Designing a minibinder against a DUF4258 domain-containing protein

The most distinctive residue of this site is a loop arginine on the target, a DUF4258 domain-containing protein, which meets both acidic and hydrophobic side chains of an 86-residue minibinder. All structures and binding effects here are computed, not measured in a lab.

Target: MEVAAMATYFTEHARARMQQRGISAAAIDMLLSYGRTSHDHHGGEIVFFDKAARERLAKQDPAAARLARTYAVLGSDGMVVTVGHRYRRIRH

Starting binder: PTDAKVTLQVLQEFLAEYGGQFSKDAALFFNIAIGTLEQYIASGEKDEDLLELHYMALDHFKEEAPELYEKFEARADERLAAHRAQ

Backbone model:
């Protein structure tokens, strides 16, 4: 049951992004449970699946490849501020 | 120093100079861009997940503060061009 949990954990902006980008609360729950975190010096976080986690997800369900590219940004209060799908970008 | 280390220095300088103008969300994304690049450098510049996330954090900063992003980008481009010419 995600309605009350979404109001508790997600900013309004994050909820809008989830709708726009087709990212479910269940996907975010998986990410927060099994993902890796990169912290800044001010309490902000970005949570993502690293290579090992993506490999485990692929073994569970080949369709999970889309889930494997999901990330979330958390503010210092622990609220999810935004979510998205990773894409490759090479900067030169 | 590597391009990544030069970029990190520019990010740190930009934060010190312009950070007072950042909204709460712009500051969040900019600081995450710094943190991910720091960890990428600490990995020996090998953890491509951290580098991807660095660029995604900067894209979020650009959405929040496009004019500040343009100033950062111009400074970073100039600094990297000078570095590469050495």
């Amino acid at each position: 049951m995600e309605v009350a949990a979404m109001a508790t954990y997600f900013t309004e902006h994050a909820r809008a992004r989830m709708q726009q980008r087709g990212i479910s609360a269940a996907a975010i729950d998986m990410l927060l449970s099994y993902g890796r975190t990169s912290h800044d010096h001010h309490g902000g976080e970005i949570v993502f699946f690293d290579k090992a986690a993506r490999e485990r997800l692929a073994k569970q369900d080949p369709a999970a490849a889309r889930l494997a590219r999901t990330y979330a940004v958390l503010g210092s209060d622990g609220m999810v501020v935004t979510v998205g799908h990773r894409y490759r970008r090479i900067r030169h | 120093p590597t391009d990544a280390k030069v970029t990190l220095q520019v990010l740190q300088e930009f934060l010190a100079e312009y950070g007072g103008q950042f909204s709460k969300d712009a500051a969040l994304f900019f600081n995450i861009a710094i943190g991910t690049l720091e960890q990428y450098i600490a990995s020996g510049e090998k953890d491509e997940d951290l580098l991807e996330l660095h660029y995604m954090a900067l894209d979020h900063f650009k959405e929040e503060a496009p004019e500040l992003y343009e100033k950062f980008e111009a400074r970073a481009d100039e600094r990297l061009a000078a570095h590469r010419a050495q």

That arginine is Arg86. At the start, binder helix 3 lies against it and the target's Phe48 and Tyr71, while helix 2 covers the target's strand residues Ile46 and Val73 and the loop around Asp40. Each trial mutates the best design so far, and only predicted improvements are carried forward.

1. In the model, L28V/L58E renders the binder less sticky toward the target. Leu28 on helix 2 rests against target Val73, Gly75 and Val81, whereas the shorter valine only grazes Val73. The new Glu58 on helix 3 forms a salt bridge with target Arg89, apparently too little to offset this and the loss of helix 2 contacts with target Asp40 and His41.

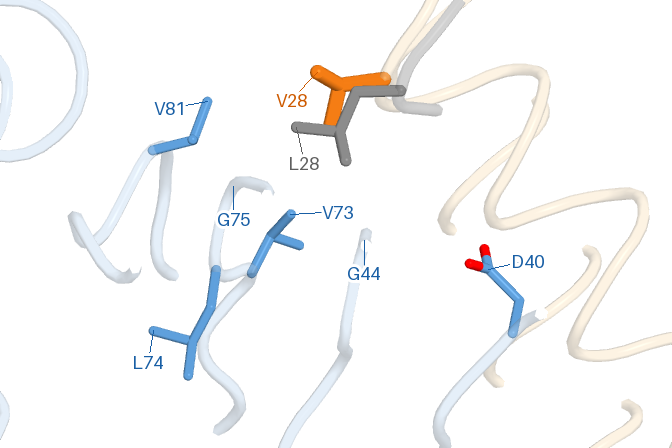
L28V, with the old side chain in gray, the new one in orange and target residues, including Val73, Gly75 and Val81, in blue. In every panel, a dashed line is a polar contact in that particular model; the discussion ignores those that don't recur across predictions.

2. With D49H/D59Y/Y69D, predicted binding goes down sharply. On helix 3, Asp49 had paired with target Arg54 and Arg86, and Asp59 with target Arg89, while Tyr69 on helix 4 had no steady contact. The mutant cannot be placed reliably on the target. Losing the acids is a plausible cause, but no single mutation can be blamed.

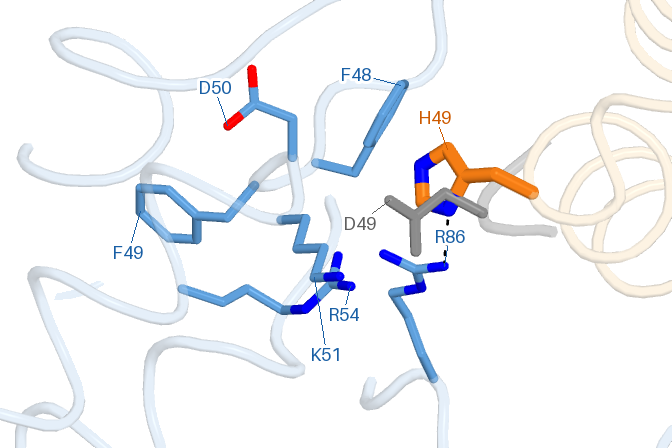
D49H, with target Phe48, Arg54 and Arg86.

3. L50Y/M56A leaves the binder's predicted hold tighter, and both helix 3 mutations are kept. Tyr50 settles against target Phe48, which leucine only brushed. Ala56 retains methionine's contact with target Tyr71 but gives up Arg86 and Tyr87. Binder Ile32, Leu53 and His60 gain packing on target Val73, Tyr71 and Thr82 respectively, suggesting a closer fit despite some lost hydrogen bonds.

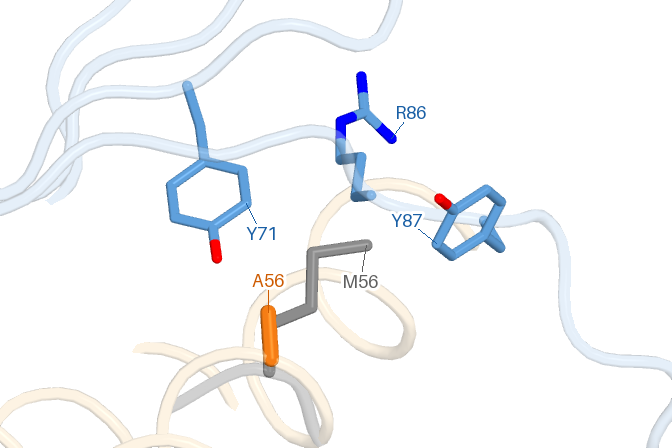
M56A, with target Tyr71, Arg86 and Tyr87.

4. According to the structural model, E38V/Y50E/E52V decreases binding. Binder position 38 loses its hydrogen bond to target His41. Glu50 trades packing on target Phe48 for a salt bridge to Arg36 and a hydrogen bond to Ser38. Val52 touches target Arg86 but cannot replace glutamate's salt bridges to Arg69 and Arg86. The new polar contacts seem not to cover the losses.

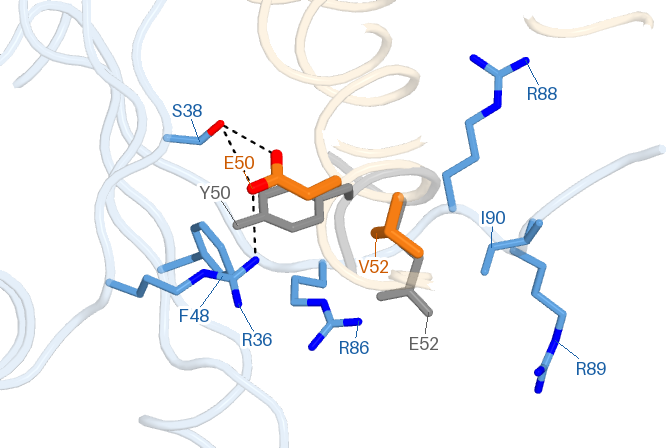
E52V and Y50E, with target Arg36, Ser38, Phe48 and Arg86.

5. Bottom line on F29M: poorer predicted binding. Phe29 on helix 2 lies across the target's strand residues Val73, Val81 and Thr82, while methionine only skims Val73 and Thr82. Both are hydrophobic, so the ring's breadth and rigidity are probably what suit this patch.

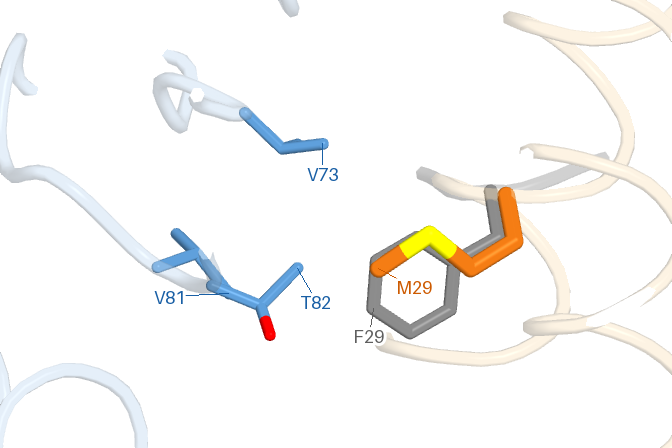
F29M, with target Val73, Val81 and Thr82.

6. As modelled, D49Y makes the binder far less sticky. Tyrosine lies against target Phe48, Arg54 and Arg86, but lacks the charge that paired aspartate with those arginines. Binder Glu52 also loses its bridge to target Arg69. This lone mutation suggests that packing is a poor substitute for a small acid here.

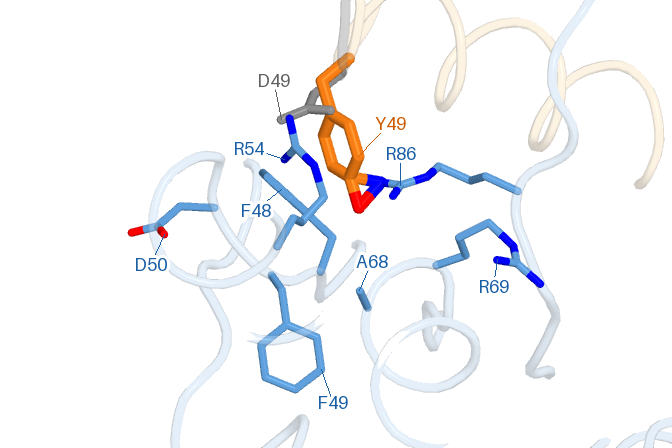
D49Y, with target Phe48, Arg54, Arg69 and Arg86.

7. What happens to computed binding with E52I is that it falls steeply. Glu52 on helix 3 bridges to target Arg69 and Arg86 and leans on Arg88, whereas isoleucine merely rests against Arg86. A branched hydrocarbon likely leaves these clustered positive charges without a partner.

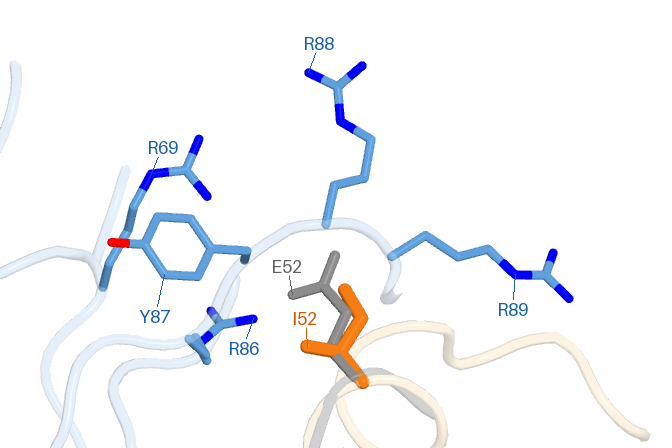
E52I, with target Arg69, Arg86 and Arg88.

8. I32M/Y50L leaves the predicted hold looser than in the best design so far. On helix 2, Met32 keeps isoleucine's contacts with target Asp40 and Ile46 and adds Gly44 and Glu45, but leaves Val73. Binder Leu50 touches target Phe48, as tyrosine did. Either isoleucine's compact shape or the aromatic ring may be missed, and this trial cannot separate them.

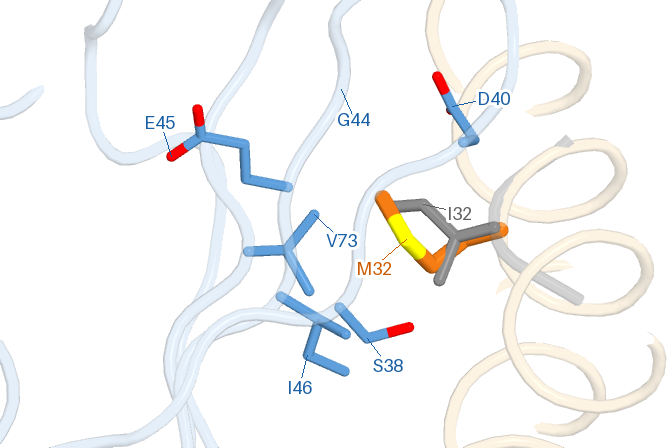
I32M, with target Asp40, Gly44, Glu45, Ile46 and Val73.

9. The model has Q39E/D49S decreasing binding. Binder position 39 hardly reaches target Ser38 before or after. Ser49 stays against target Phe48 and hydrogen-bonds to Arg86, but aspartate's salt bridges to Arg54 and Arg86 are gone, which seems the likelier cause.

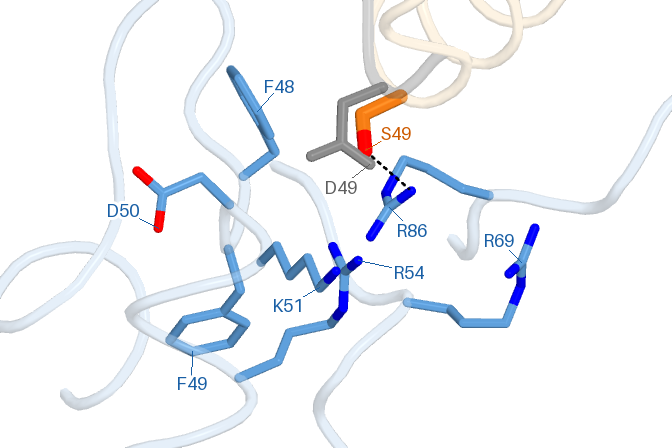
D49S, with target Phe48, Arg54 and Arg86.

10. The verdict on F29Y/N31Y/D49E: much poorer predicted binding. Binder Tyr29 keeps target Thr82 but loses Val73 and Val81, and binder Tyr31 keeps target His42 but loses Asp40. Glu49 still bridges to target Arg54 and Arg86, though it moves from Phe48 toward Asp50 and Lys51. With charge preserved, disturbed packing is a reasonable suspect.

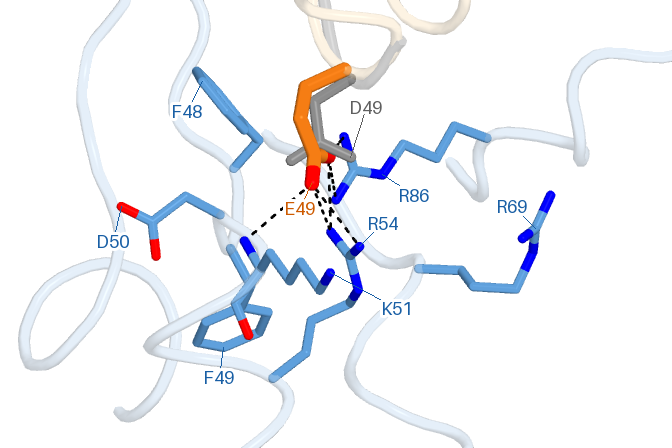
D49E, with target Phe48, Asp50, Lys51, Arg54 and Arg86.

11. I32R/G35A/T36L is predicted to render the binder much less sticky. Binder Arg32 gives up target Val73 but gains a salt bridge to Asp40 and hydrogen bonds to the Gly44 and Leu74 backbones. Binder Ala35 and Leu36 turn glancing contacts into packing on target Asp40 and Ile46 respectively. These gains don't explain the result. Crowding might, since binder Asn31 loses target Asp40 and binder Glu38 loses its hydrogen bond to target His41.

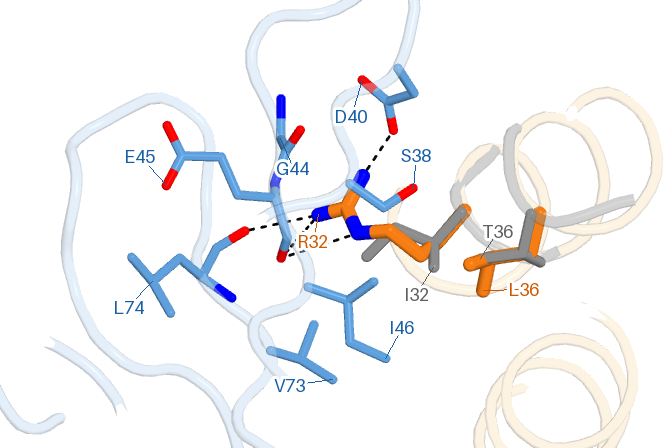
I32R and T36L, with target Asp40, Gly44, Ile46, Val73 and Leu74.

12. With E38S/D49Y, expected binding drops a long way. Binder Ser38 no longer reaches target His41. Tyr49 lies on target Phe48 and Arg54 and hydrogen-bonds to the Arg69 backbone, but makes no salt bridges. D49Y was already very costly alone, so the share due to E38S is unclear.

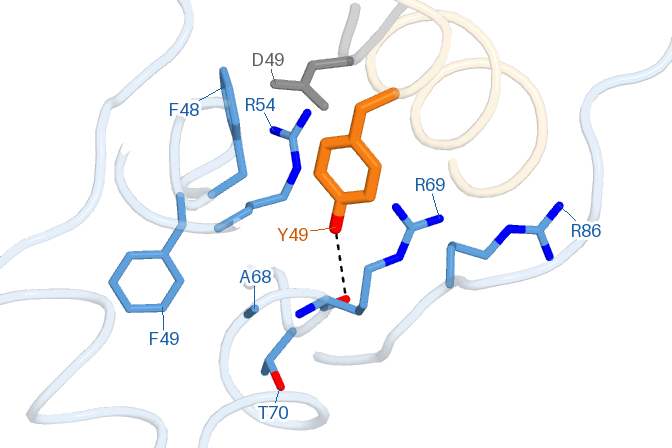
D49Y, with target Phe48, Arg54 and Arg69.

13. H60N tightens the modelled hold and is carried forward. Asparagine on helix 3 preserves histidine's hydrogen bond to target Tyr71 while shedding its packing on Tyr71 and Thr82. Elsewhere, binder Glu48 gains a salt bridge to target Arg91. A smaller polar group may fit more easily, though the local contacts alone don't account for the gain.

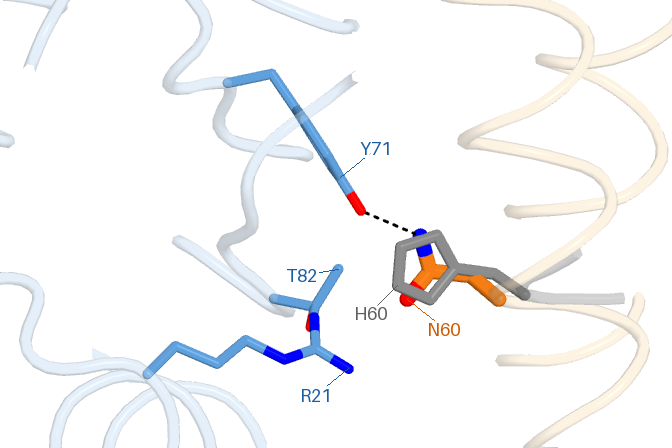
H60N, with target Arg21, Tyr71 and Thr82.

14. According to the model, I32M/N60Q greatly decreases binding. Binder Met32 adds target Gly44 and Glu45 to isoleucine's Ile46 and Val73 contacts. Binder Gln60 hydrogen-bonds to target Thr82 as well as Tyr71. However, binder Leu28 loses target Gly75, and binder Glu48 loses its bridge to target Arg91. The longer side chains may gain contacts at the expense of overall fit.

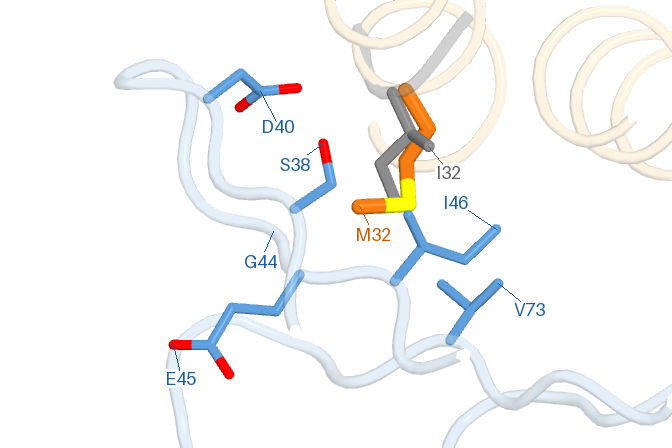
I32M, with target Gly44, Glu45, Ile46 and Val73.

15. Bottom line on Y40N: predicted binding is essentially unaffected. Tyr40 on helix 2 hydrogen-bonds to target Arg91, while asparagine makes no lasting contact. That bond to a loop side chain appears to be worth little, perhaps because water replaces it readily. Tyrosine stays.

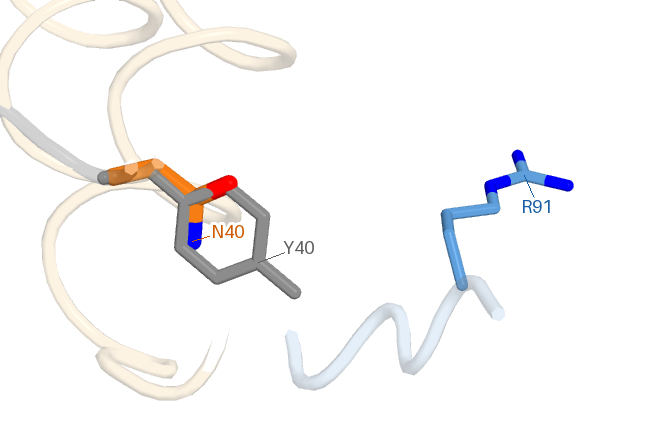
Y40N, with target Arg91.

16. In the prediction, N31E/E48K/E52D makes the binder less sticky. Binder Glu31 keeps target His42 but leaves the like-charged Asp40. Lys48 reverses a binder charge and forfeits the bridge to target Arg91. The shorter Asp52 pairs with target Arg69 and Arg88 instead of Arg69 and Arg86. Any of these could contribute.

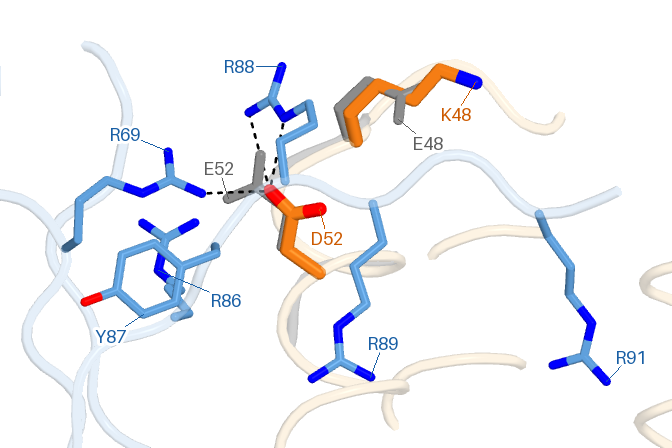
E52D and E48K, with target Arg69, Arg86, Arg88 and Arg91.

17. With D49E/L53R, computed binding goes far down. Leu53 on helix 3 had nestled against target Ile46, Phe48 and Arg86. Arginine loses Arg86 and reaches the target's Arg36 backbone, while binder Glu49 retains only the bridge to target Arg54. The whole binder shifts, plausibly because a positive charge sits badly on a hydrophobic patch bordered by arginines.

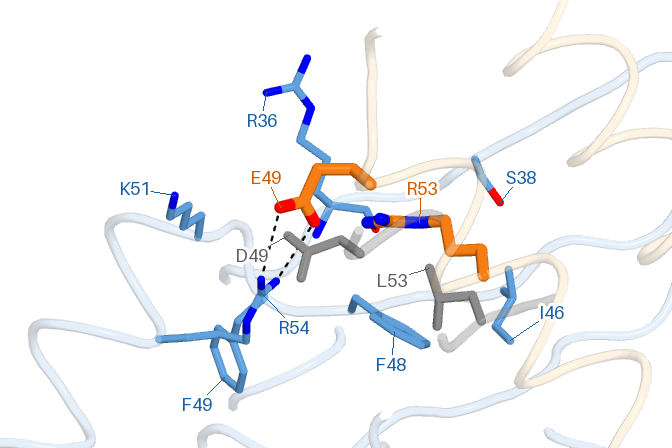
D49E and L53R, with target Arg36, Ile46, Phe48 and Arg54.

18. L15V/G35A/T36V leaves the predicted hold tighter, and all are kept. Binder Ala35 rests on target Asp40, where glycine had no steady contact, and binder Ile32 exchanges target Val73 for Asp40 and Glu45. Binder Val36, like threonine, only grazes target Ser38 and Ile46, and position 15 on helix 1 stays out of contact. Alanine may fill a gap and steady helix 2, but it is never tested alone and also appeared in the unfavorable trial 11.

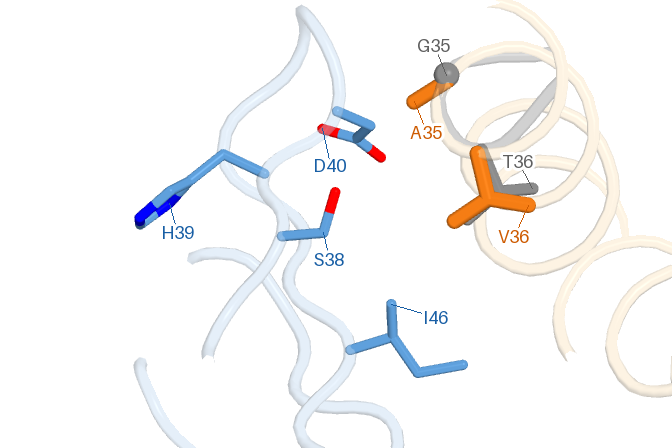
T36V and G35A, with target Ser38, His39, Asp40 and Ile46.

The best design overall carries L15V/G35A/T36V/L50Y/M56A/H60N. It is predicted to bind far better than the start, with a confidently modelled interface.

Final binder: PTDAKVTLQVLQEFVAEYGGQFSKDAALFFNIAIAVLEQYIASGEKDEDYLELHYAALDNFKEEAPELYEKFEARADERLAAHRAQ

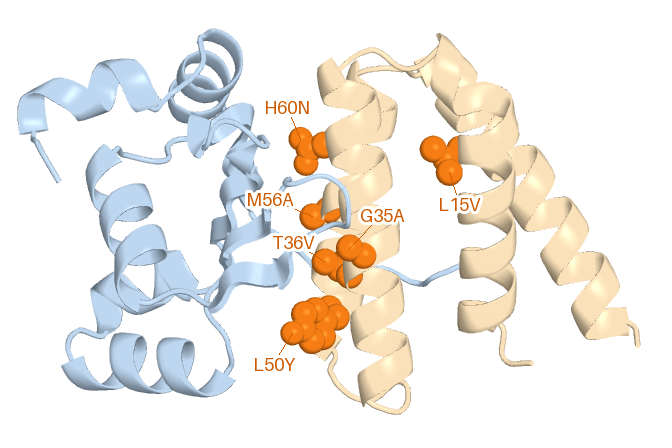
The final complex, with the target in pale blue, the binder in pale orange and the side chains that differ from the start as orange spheres.

What does this target want from a binder? The predictions favor acids on helix 3 facing its arginines: Asp49 for target Arg54 and Arg86, and Glu52 for target Arg69 and Arg86. Even swaps between aspartate and glutamate fared worse, although always alongside other mutations. Binder Glu63 pairs with target Arg17 and Arg21, but was never varied.

They also favor well-fitted hydrophobic side chains over the target's strands. Binder Leu28 and Phe29 cover target Val73 and Val81, binder Ile32 and Leu53 meet target Ile46, and binder Tyr50 joins Leu53 on target Phe48. Small residues appear to suit the closer approaches, with binder Ala35 at target Asp40, and binder Ala56 and a hydrogen-bonding Asn60 at target Tyr71. Binder Asn31 and Glu38 supply polar partners for the target loop from Asp40 to His42.

On these predictions, avoid removing the charge at binder positions 49 and 52, shortening Leu28, replacing Phe29, or putting long side chains at 32, 53 and 60. Extra contacts at the mutated residue often come with weaker predicted binding, so check what the rest of the interface gives up.